Side-chain swaps in a minibinder against a DUF1905 domain-containing protein

The target is a DUF1905 domain-containing protein: MAGTRFEFEAELWRWEARTDSWVFAALPEDVSDEIAELPLPPAGFGSVKVEVTLGAQRWSTSVFPDAQRKTFVVPIKAAVRRAEGVDVGDRVTIGVETLL

The starting binder has 82 residues: SKKEQYYERKKEDILKLSPKEQEQELDKQIKKYTKVAKEAKKSGDDGSLGLAVGGASQATLFYESVGNKKLADRAKKLRESL

Predicted structure:
Amino acid sequence: MAGTRFEFEAELWRWEARTDSWVFAALPEDVSDEIAELPLPPAGFGSVKVEVTLGAQRWSTSVFPDAQRKTFVVPIKAAVRRAEGVDVGDRVTIGVETLL
Amino acid sequence: SKKEQYYERKKEDILKLSPKEQEQELDKQIKKYTKVAKEAKKSGDDGSLGLAVGGASQATLFYESVGNKKLADRAKKLRESL
């Protein structure tokens, strides 16, 4: 049975750590609040397994809470970015479906 | 905001665990993120690597915020090893 699905627009942004960087999108506050209200395991740091859609791409990953942004964030891997012709600074439509 | 309440609830939930249980929970996450990162590097999945490094970073910040230097140092070592 599929979980709850959300659809939103978000800007792709670069997260830098150590000598590397990665690309994420932040989930809107209202979507993040709804995910936070799901019956999630109480232990750990609240990552939630999701299926993500962006354009024609569909893949599995997790969203996790980012304390500084105070939202969930989702990684947008390079293969998806190349296939869709998007990059840092672009606004994209993202679908997120929880697997619970 | 609801987000601040969520973070405080998660903090309280973790702090209700015994010190041993907190260590066991972090050990589970270390094993998870180590495996995720290893597979991500083999497949070139930078998204999954970013998830693992990001998750380790959040664990580090959490244990620093609650003053548990031992577990914060363990999470930091994970972050640097990935």

The site centers on target strands bearing Trp15, Trp22, Phe24 and Phe64, which face the binder's third helix. The binder's first helix lies by target Asp33, Ala36 and Lys70, and a target loop presents Phe45 to several binder helices. Every structure and effect here comes from computer prediction, with nothing measured. Each round makes swaps in the parent sequence, the best binder so far, and is judged against it.

In the third helix, binder Gly50 grazes target Trp15, Trp22 and Phe24, while binder Leu51 rests on target Ser62 and Phe64. In what direction, if any, would G50F with L51M move binding? Sharply downward, by prediction, and both are dropped. The variant cannot be placed reliably on the target. A ring at position 50 may not fit, but the two swaps cannot be separated.

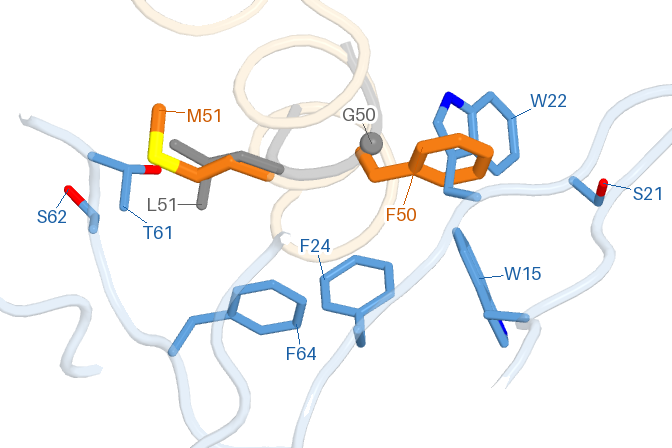
G50F and L51M are overlaid on the parent's pose near target Trp22, Phe24 and Phe64, with old side chains gray, new ones orange and target residues blue. Here and below, any dashes link polar atoms that lie close in one sampled model; the discussion ignores those that don't recur across predictions.

Binder Gly54, a turn further along, only brushes target Trp15 and Phe64. Does G54F strengthen, weaken or preserve binding? It strengthens it, by the computed estimate, and joins the parent sequence. The new ring meets target Trp15, Phe24, Phe64, Asp66 and Val73, probably filling a largely hydrophobic hollow that glycine leaves empty.

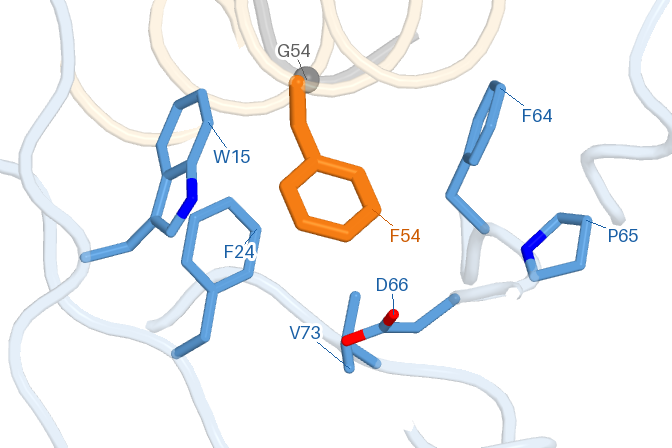
G54F is shown with target Trp15, Phe24, Phe64 and Val73.

Binder Leu51 now touches target Ser62, Phe64 and Pro75, and binder Arg79, in the fourth helix, makes a backbone hydrogen bond to target Arg18. Say we introduce L51Y and R79G: gain, loss or no real change? A predicted loss, so neither stays. The tyrosine reaches target Ser47 but leaves Pro75, and the glycine retains the hydrogen bond. A poorly fitting ring or a helix loosened by glycine could be responsible.

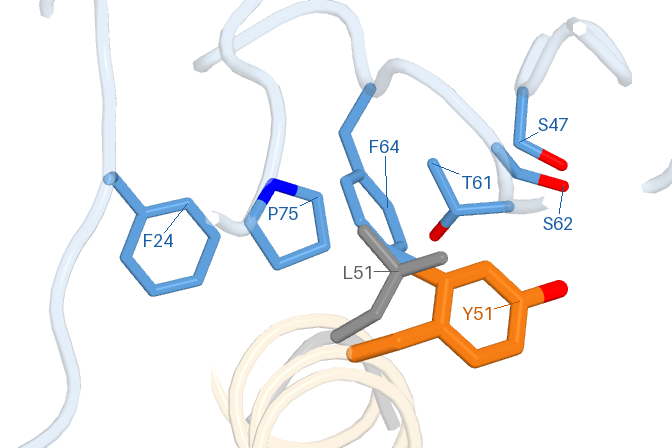
L51Y is shown with target Ser47, Ser62, Phe64 and Pro75.

Binder Lys3, in the first helix, forms a salt bridge with target Glu29 and lies against target Lys70. Does K3F leave binding intact? Yes, and it is predicted to improve it, so the swap is carried forward. The salt bridge goes, but the ring settles against target Pro65, Lys70, Thr71 and Phe72. Burying this surface seems worth more than the charge pair.

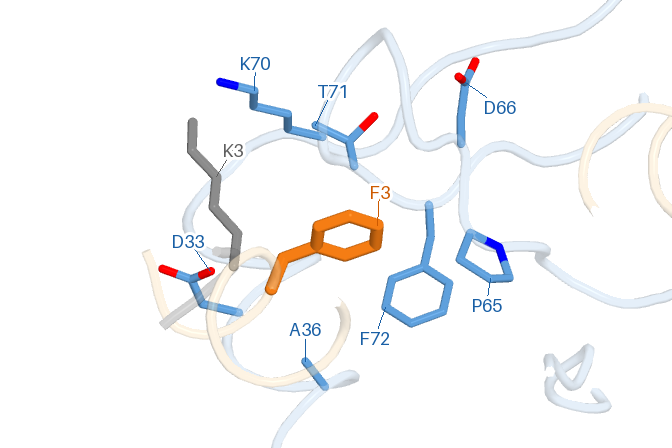
K3F is shown with target Pro65, Lys70, Thr71 and Phe72.

Binder Arg79 still holds target Arg18 through a backbone hydrogen bond. Would we regret ordering R79F? Not really; predicted binding is about the same, and the parent sequence stands. The ring adds contact with target Trp15, Ala17 and Arg18, perhaps too exposed to count for much.

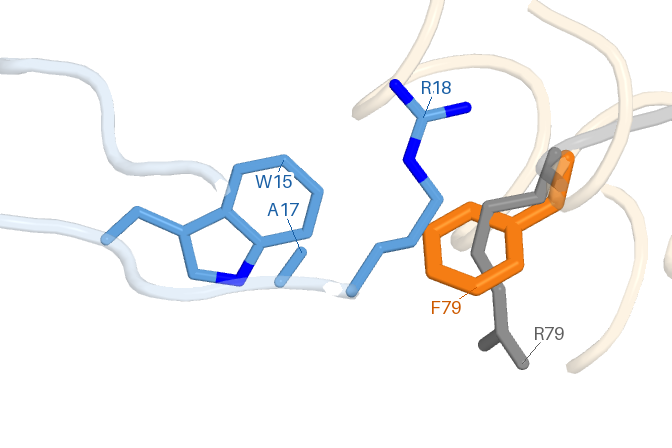
R79F is shown with target Trp15, Ala17 and Arg18.

Binder Lys10, in the first helix, skims the target loop at Pro41, Pro42 and Gly44. Which way, if any, would K10Y move binding? It stays put in the prediction, and the swap is set aside. The tyrosine meets target Phe45 and Gly46, but binder Phe62 loses its hold on that phenylalanine, so gains and losses may cancel.

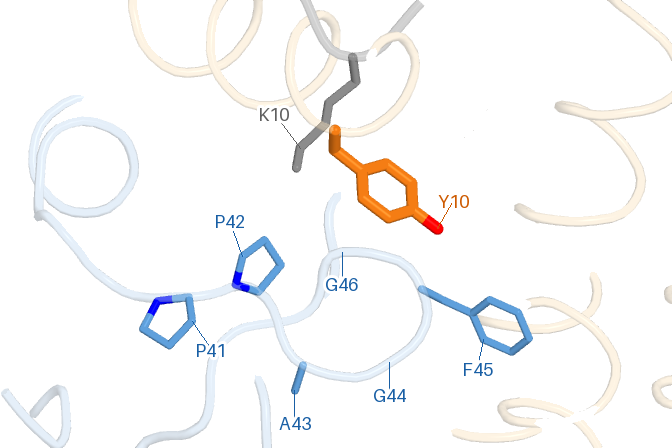
K10Y is shown with the target loop from Pro41 to Gly46.

Binder Phe54 sits among target Trp15, Phe24, Phe64, Asp66 and Val73. What is the best estimate for F54W: stronger, weaker or preserved binding? Weaker, as modelled, so phenylalanine remains. Tryptophan keeps those partners, reaches target Trp13 and hydrogen-bonds to the target backbone at Pro65. However, binder Gln58 loses its contacts with target Asp66 and Ala67, suggesting that the larger ring disturbs its neighbors.

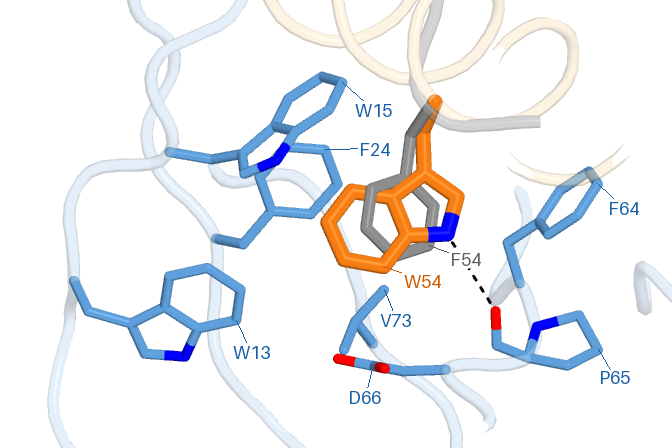
F54W is shown with target Trp13, Trp15, Phe24, Phe64 and Pro65.

In the third helix, binder Leu49 leans on target Trp22, while binder Gln58 touches target Phe64 and Asp66 and hydrogen-bonds to the target backbone at Ala67. Suppose we make L49Y and Q58R: gain, loss or neither? A computed loss, and both are discarded. The tyrosine keeps the same partner, while the arginine trades the backbone bond for a salt bridge to target Asp66 and a hydrogen bond to target Gln68. That may be a poor trade, though either swap could be at fault.

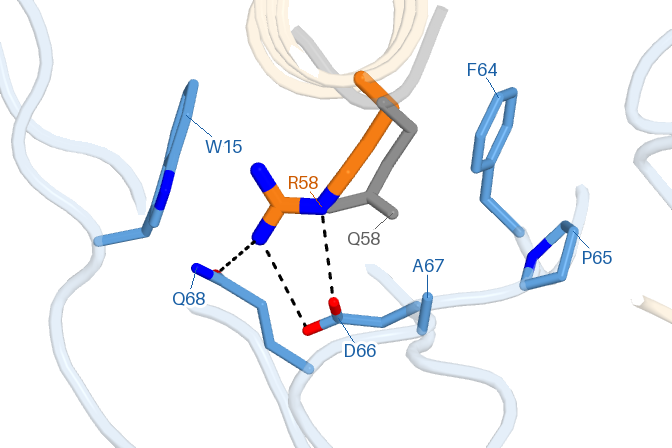
Q58R is shown with target Phe64, Asp66, Ala67 and Gln68.

Binder Gly55, in the third helix, scarcely reaches target Phe64. Does G55F leave binding intact? Yes, essentially untouched in the prediction, and the parent sequence is retained. The ring contacts target Phe45 and Phe64, but binder Tyr33 loses contact with the latter, so one aromatic may simply replace another.

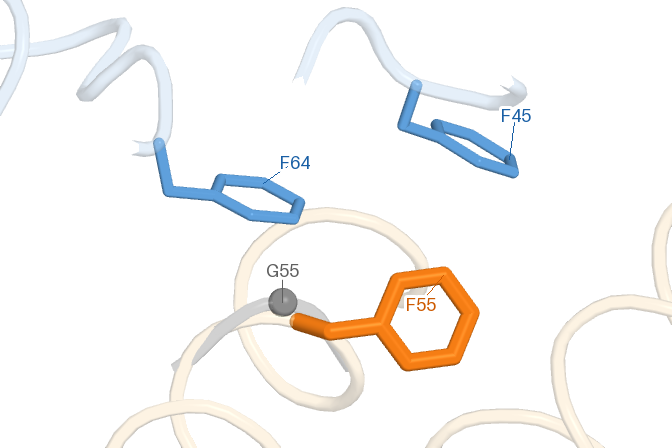
G55F is shown with target Phe45 and Phe64.

Binder Tyr6, in the first helix, rests against target Ala36. Is Y6R an order we would regret? Not really; binding is expected to be unchanged, and the swap is not adopted. Arginine keeps that contact and hydrogen-bonds to the backbone of target Gly46, a bond that may only replace one with water.

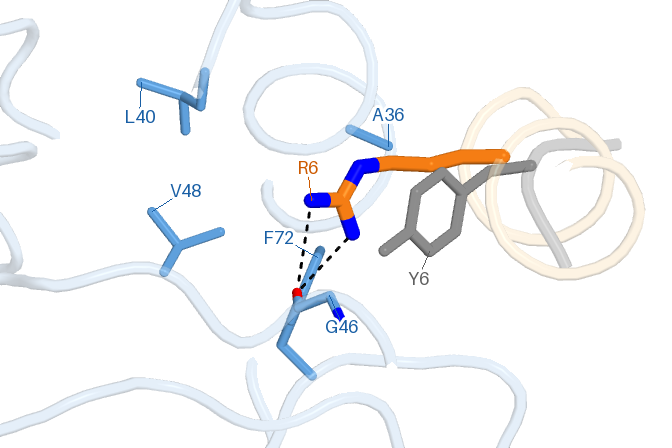
Y6R is shown with target Ala36, Leu40, Gly46 and Phe72.

Binder Phe62, in the third helix, lies against target Phe45. In what direction, if any, would F62M shift binding? In neither, by prediction, so the parent sequence stays. Methionine finds no consistent target partner, which suggests that this ring-to-ring contact is dispensable.

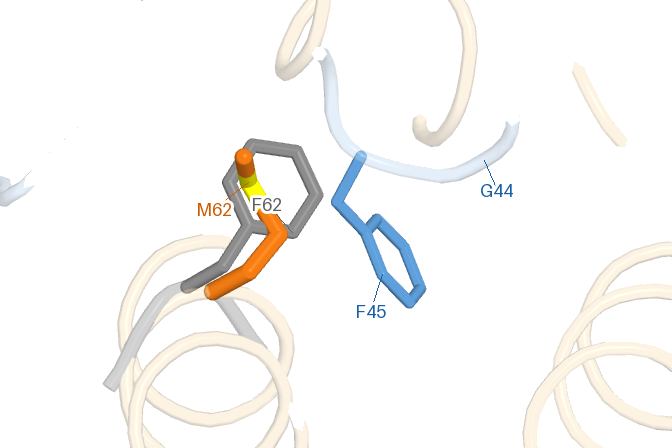
F62M is shown with target Gly44 and Phe45.

Binder Ala59, in the third helix, just reaches target Phe45, and binder Arg79 has its backbone bond to target Arg18. Does A59Y with R79F strengthen, weaken or preserve binding? It preserves it, by the computed estimate, and the pair is not kept. The tyrosine lies on target Phe45 and bonds to its backbone, while the phenylalanine again meets target Trp15, Ala17 and Arg18. Since R79F alone is neutral, A59Y appears to add little here.

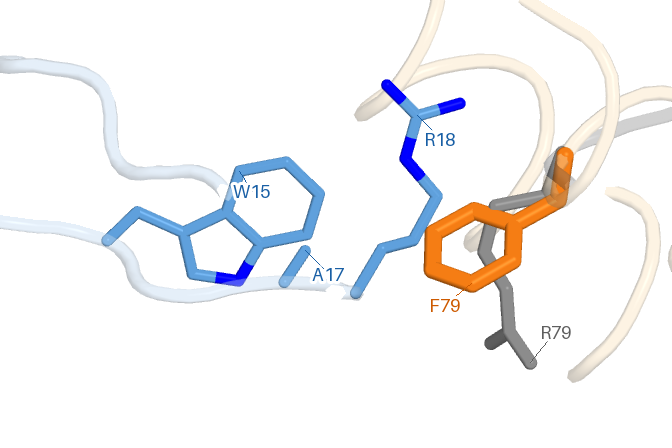
R79F is shown beside target Trp15, Ala17 and Arg18.

Binder Phe3 covers target Pro65, Lys70, Thr71 and Phe72, and binder Glu80, in the fourth helix, touches target Arg18. Say we build in F3W and E80D: gain, loss or no real change? No real change is predicted, and neither goes forward. Tryptophan holds the same patch and adds target Asp66, while the shorter aspartate nearly loses its partner. Unless the effects cancel, position 3 accepts either ring.

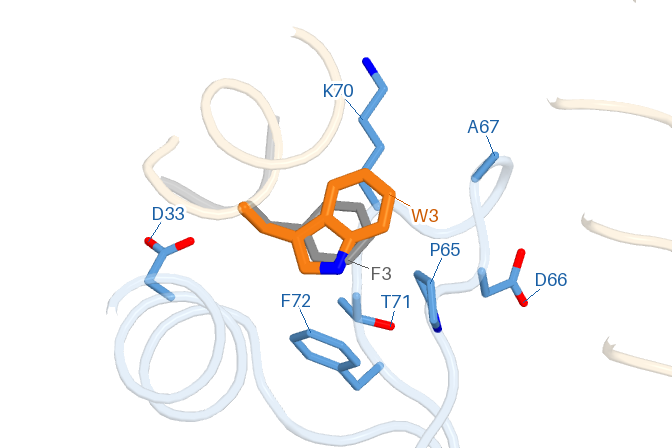
F3W is shown with target Pro65, Asp66, Lys70 and Phe72.

Binder Leu51 spans target Ser62, Phe64 and Pro75. Does L51V leave binding intact? No, it impairs predicted binding, so leucine stays. Valine retains only target Pro75. It is probably too short for this space, and its branching near the backbone also suits a helix less well.

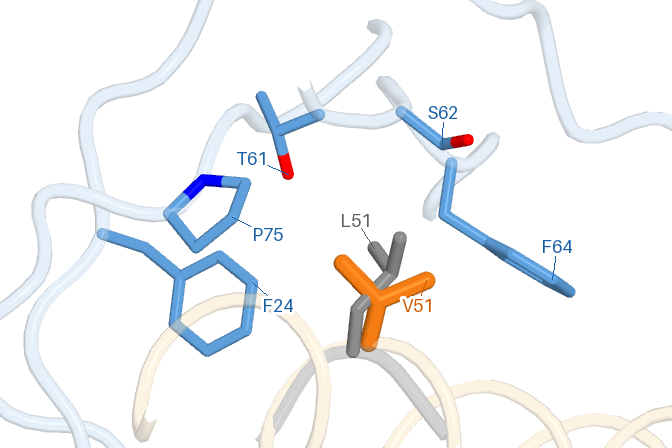
L51V is shown with target Ser62, Phe64 and Pro75.

Binder Gly50 makes only glancing contact with target Trp15, Trp22 and Phe24. Would we regret ordering G50W? Probably; modelled binding gets far worse, and the swap is rejected. Tryptophan contacts target Trp22, Phe24, Ser62, Phe64 and Pro75, but binder Asp46 loses its contact with target Lys77 and its hydrogen bond to the target backbone at Ala78. The bulk likely wedges this end of the helix away, which would also fit the round containing G50F.

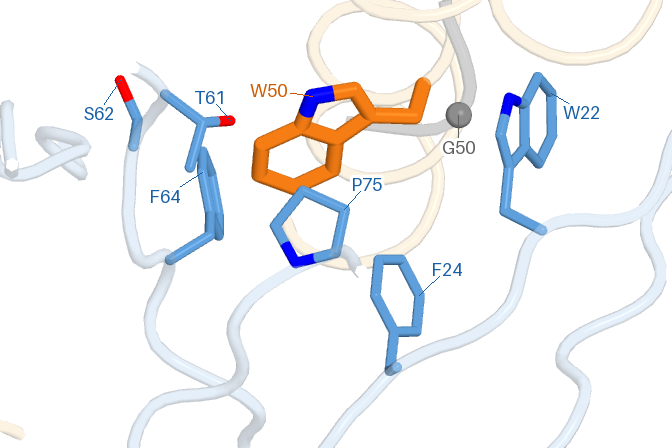
G50W is shown with target Trp22, Phe24, Ser62, Phe64 and Pro75.

Binder Phe62 still sits against target Phe45. Which way, if any, would F62N move binding? Downward, in the prediction, so it is dropped. Asparagine keeps the contact that methionine loses harmlessly, so contacts do not explain this. Its polarity or its weak preference for helices may be the cost.

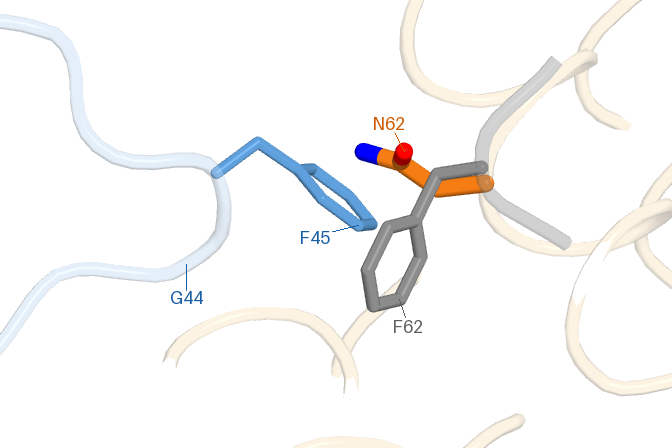
F62N is shown with target Gly44 and Phe45.

Binder Asp45, in the loop before the third helix, lightly brushes target Lys77. Is D45N estimated to strengthen, weaken or preserve binding? The prediction is that it preserves it, and the parent sequence stands. Asparagine's contact is just as faint, so the negative charge seems to matter little.

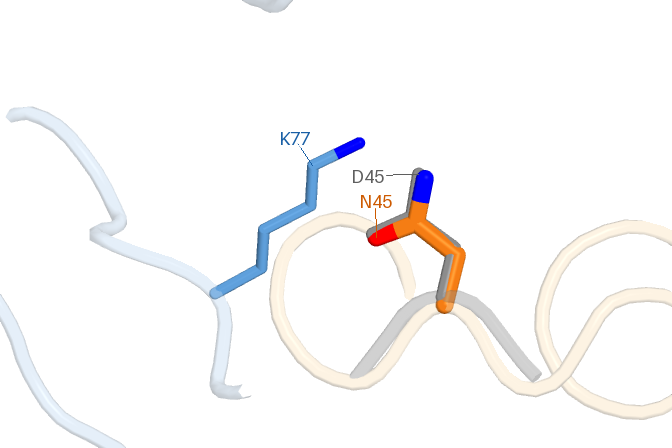
D45N is shown with target Lys77.

Binder Tyr7, in the first helix, touches target Phe45 and Ala67, and binder Leu51 meets target Ser62, Phe64 and Pro75. Suppose we make Y7M and L51T: gain, loss or no real change? A predicted loss, and neither is kept. Methionine moves to target Pro65, while threonine hardly reaches the target. The shortfall resembles that of L51V, though Y7M may contribute.

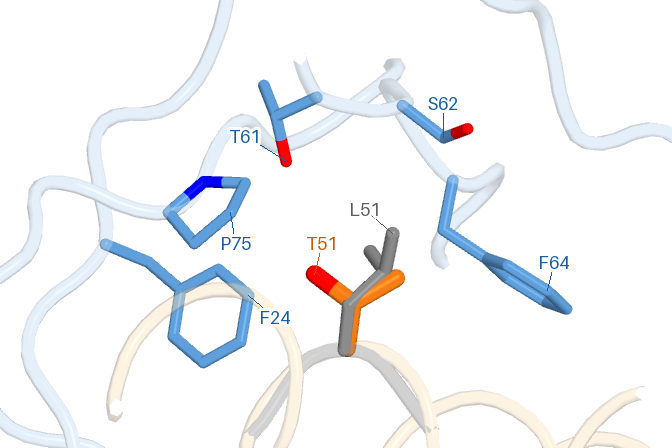
L51T is shown with target Phe24, Ser62, Phe64 and Pro75.

Binder Tyr6 rests on target Ala36, and binder Ala59 grazes target Phe45. Does Y6M with A59Y leave binding intact? Yes, and predicted binding improves, so both enter the parent sequence. Methionine nestles among target Ala36, Leu40 and Phe72, and the new tyrosine lies on target Phe45. A flexible nonpolar chain plausibly suits the first patch, and A59Y adds little in its earlier pairing, but Y6M is never tested alone, so the credit belongs to the pair.

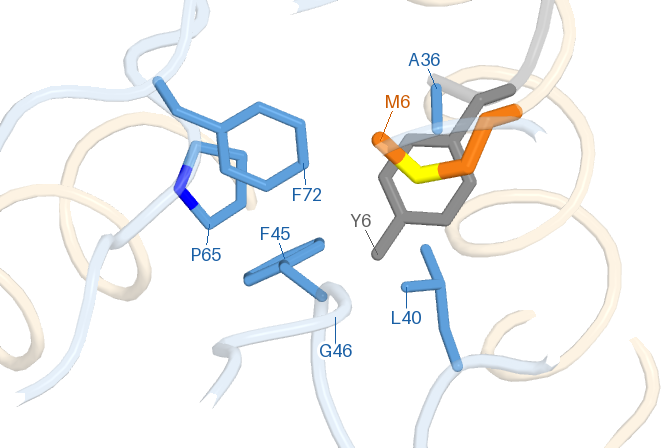
Y6M is shown with target Ala36, Leu40 and Phe72.

The best design carries K3F, Y6M, G54F and A59Y, has a confidently modelled interface, and is predicted to bind far better than the start: SKFEQMYERKKEDILKLSPKEQEQELDKQIKKYTKVAKEAKKSGDDGSLGLAVFGASQYTLFYESVGNKKLADRAKKLRESL

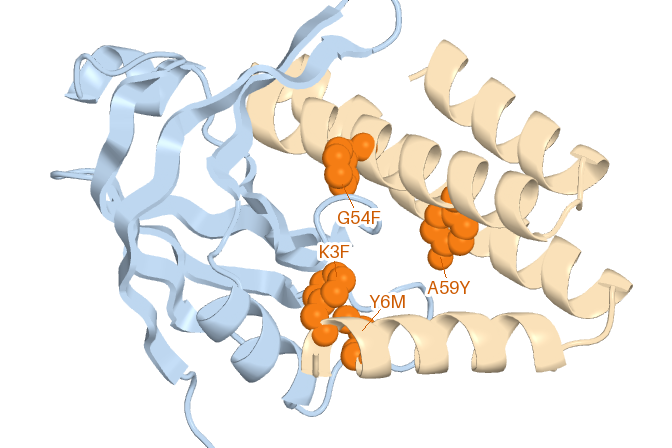
The final complex is shown with the target pale blue, the binder pale orange and side chains that differ from the start as orange spheres.

The predictions favor a third helix that closely fits the target's aromatic face. Binder position 54 prefers phenylalanine, set among target Trp15, Phe24 and Phe64, to either glycine or tryptophan. Position 51 does best with leucine, and position 50 with glycine. In the first helix, they favor an aromatic at position 3 against target Pro65 and Phe72, and methionine at position 6 when paired with tyrosine at 59 on target Phe45. The best design also retains the hydrogen bonds from binder Asp46 and Gln58 to the target backbone, though neither is tested alone.

The predictions argue against bulk at binder position 50, short branched side chains at 51, and asparagine at 62, where phenylalanine or methionine serves. Extra rings at 10, 55 or 79 make new contacts without a predicted gain, so a large side chain appears to help only where the target has room for it and the neighboring contacts largely survive.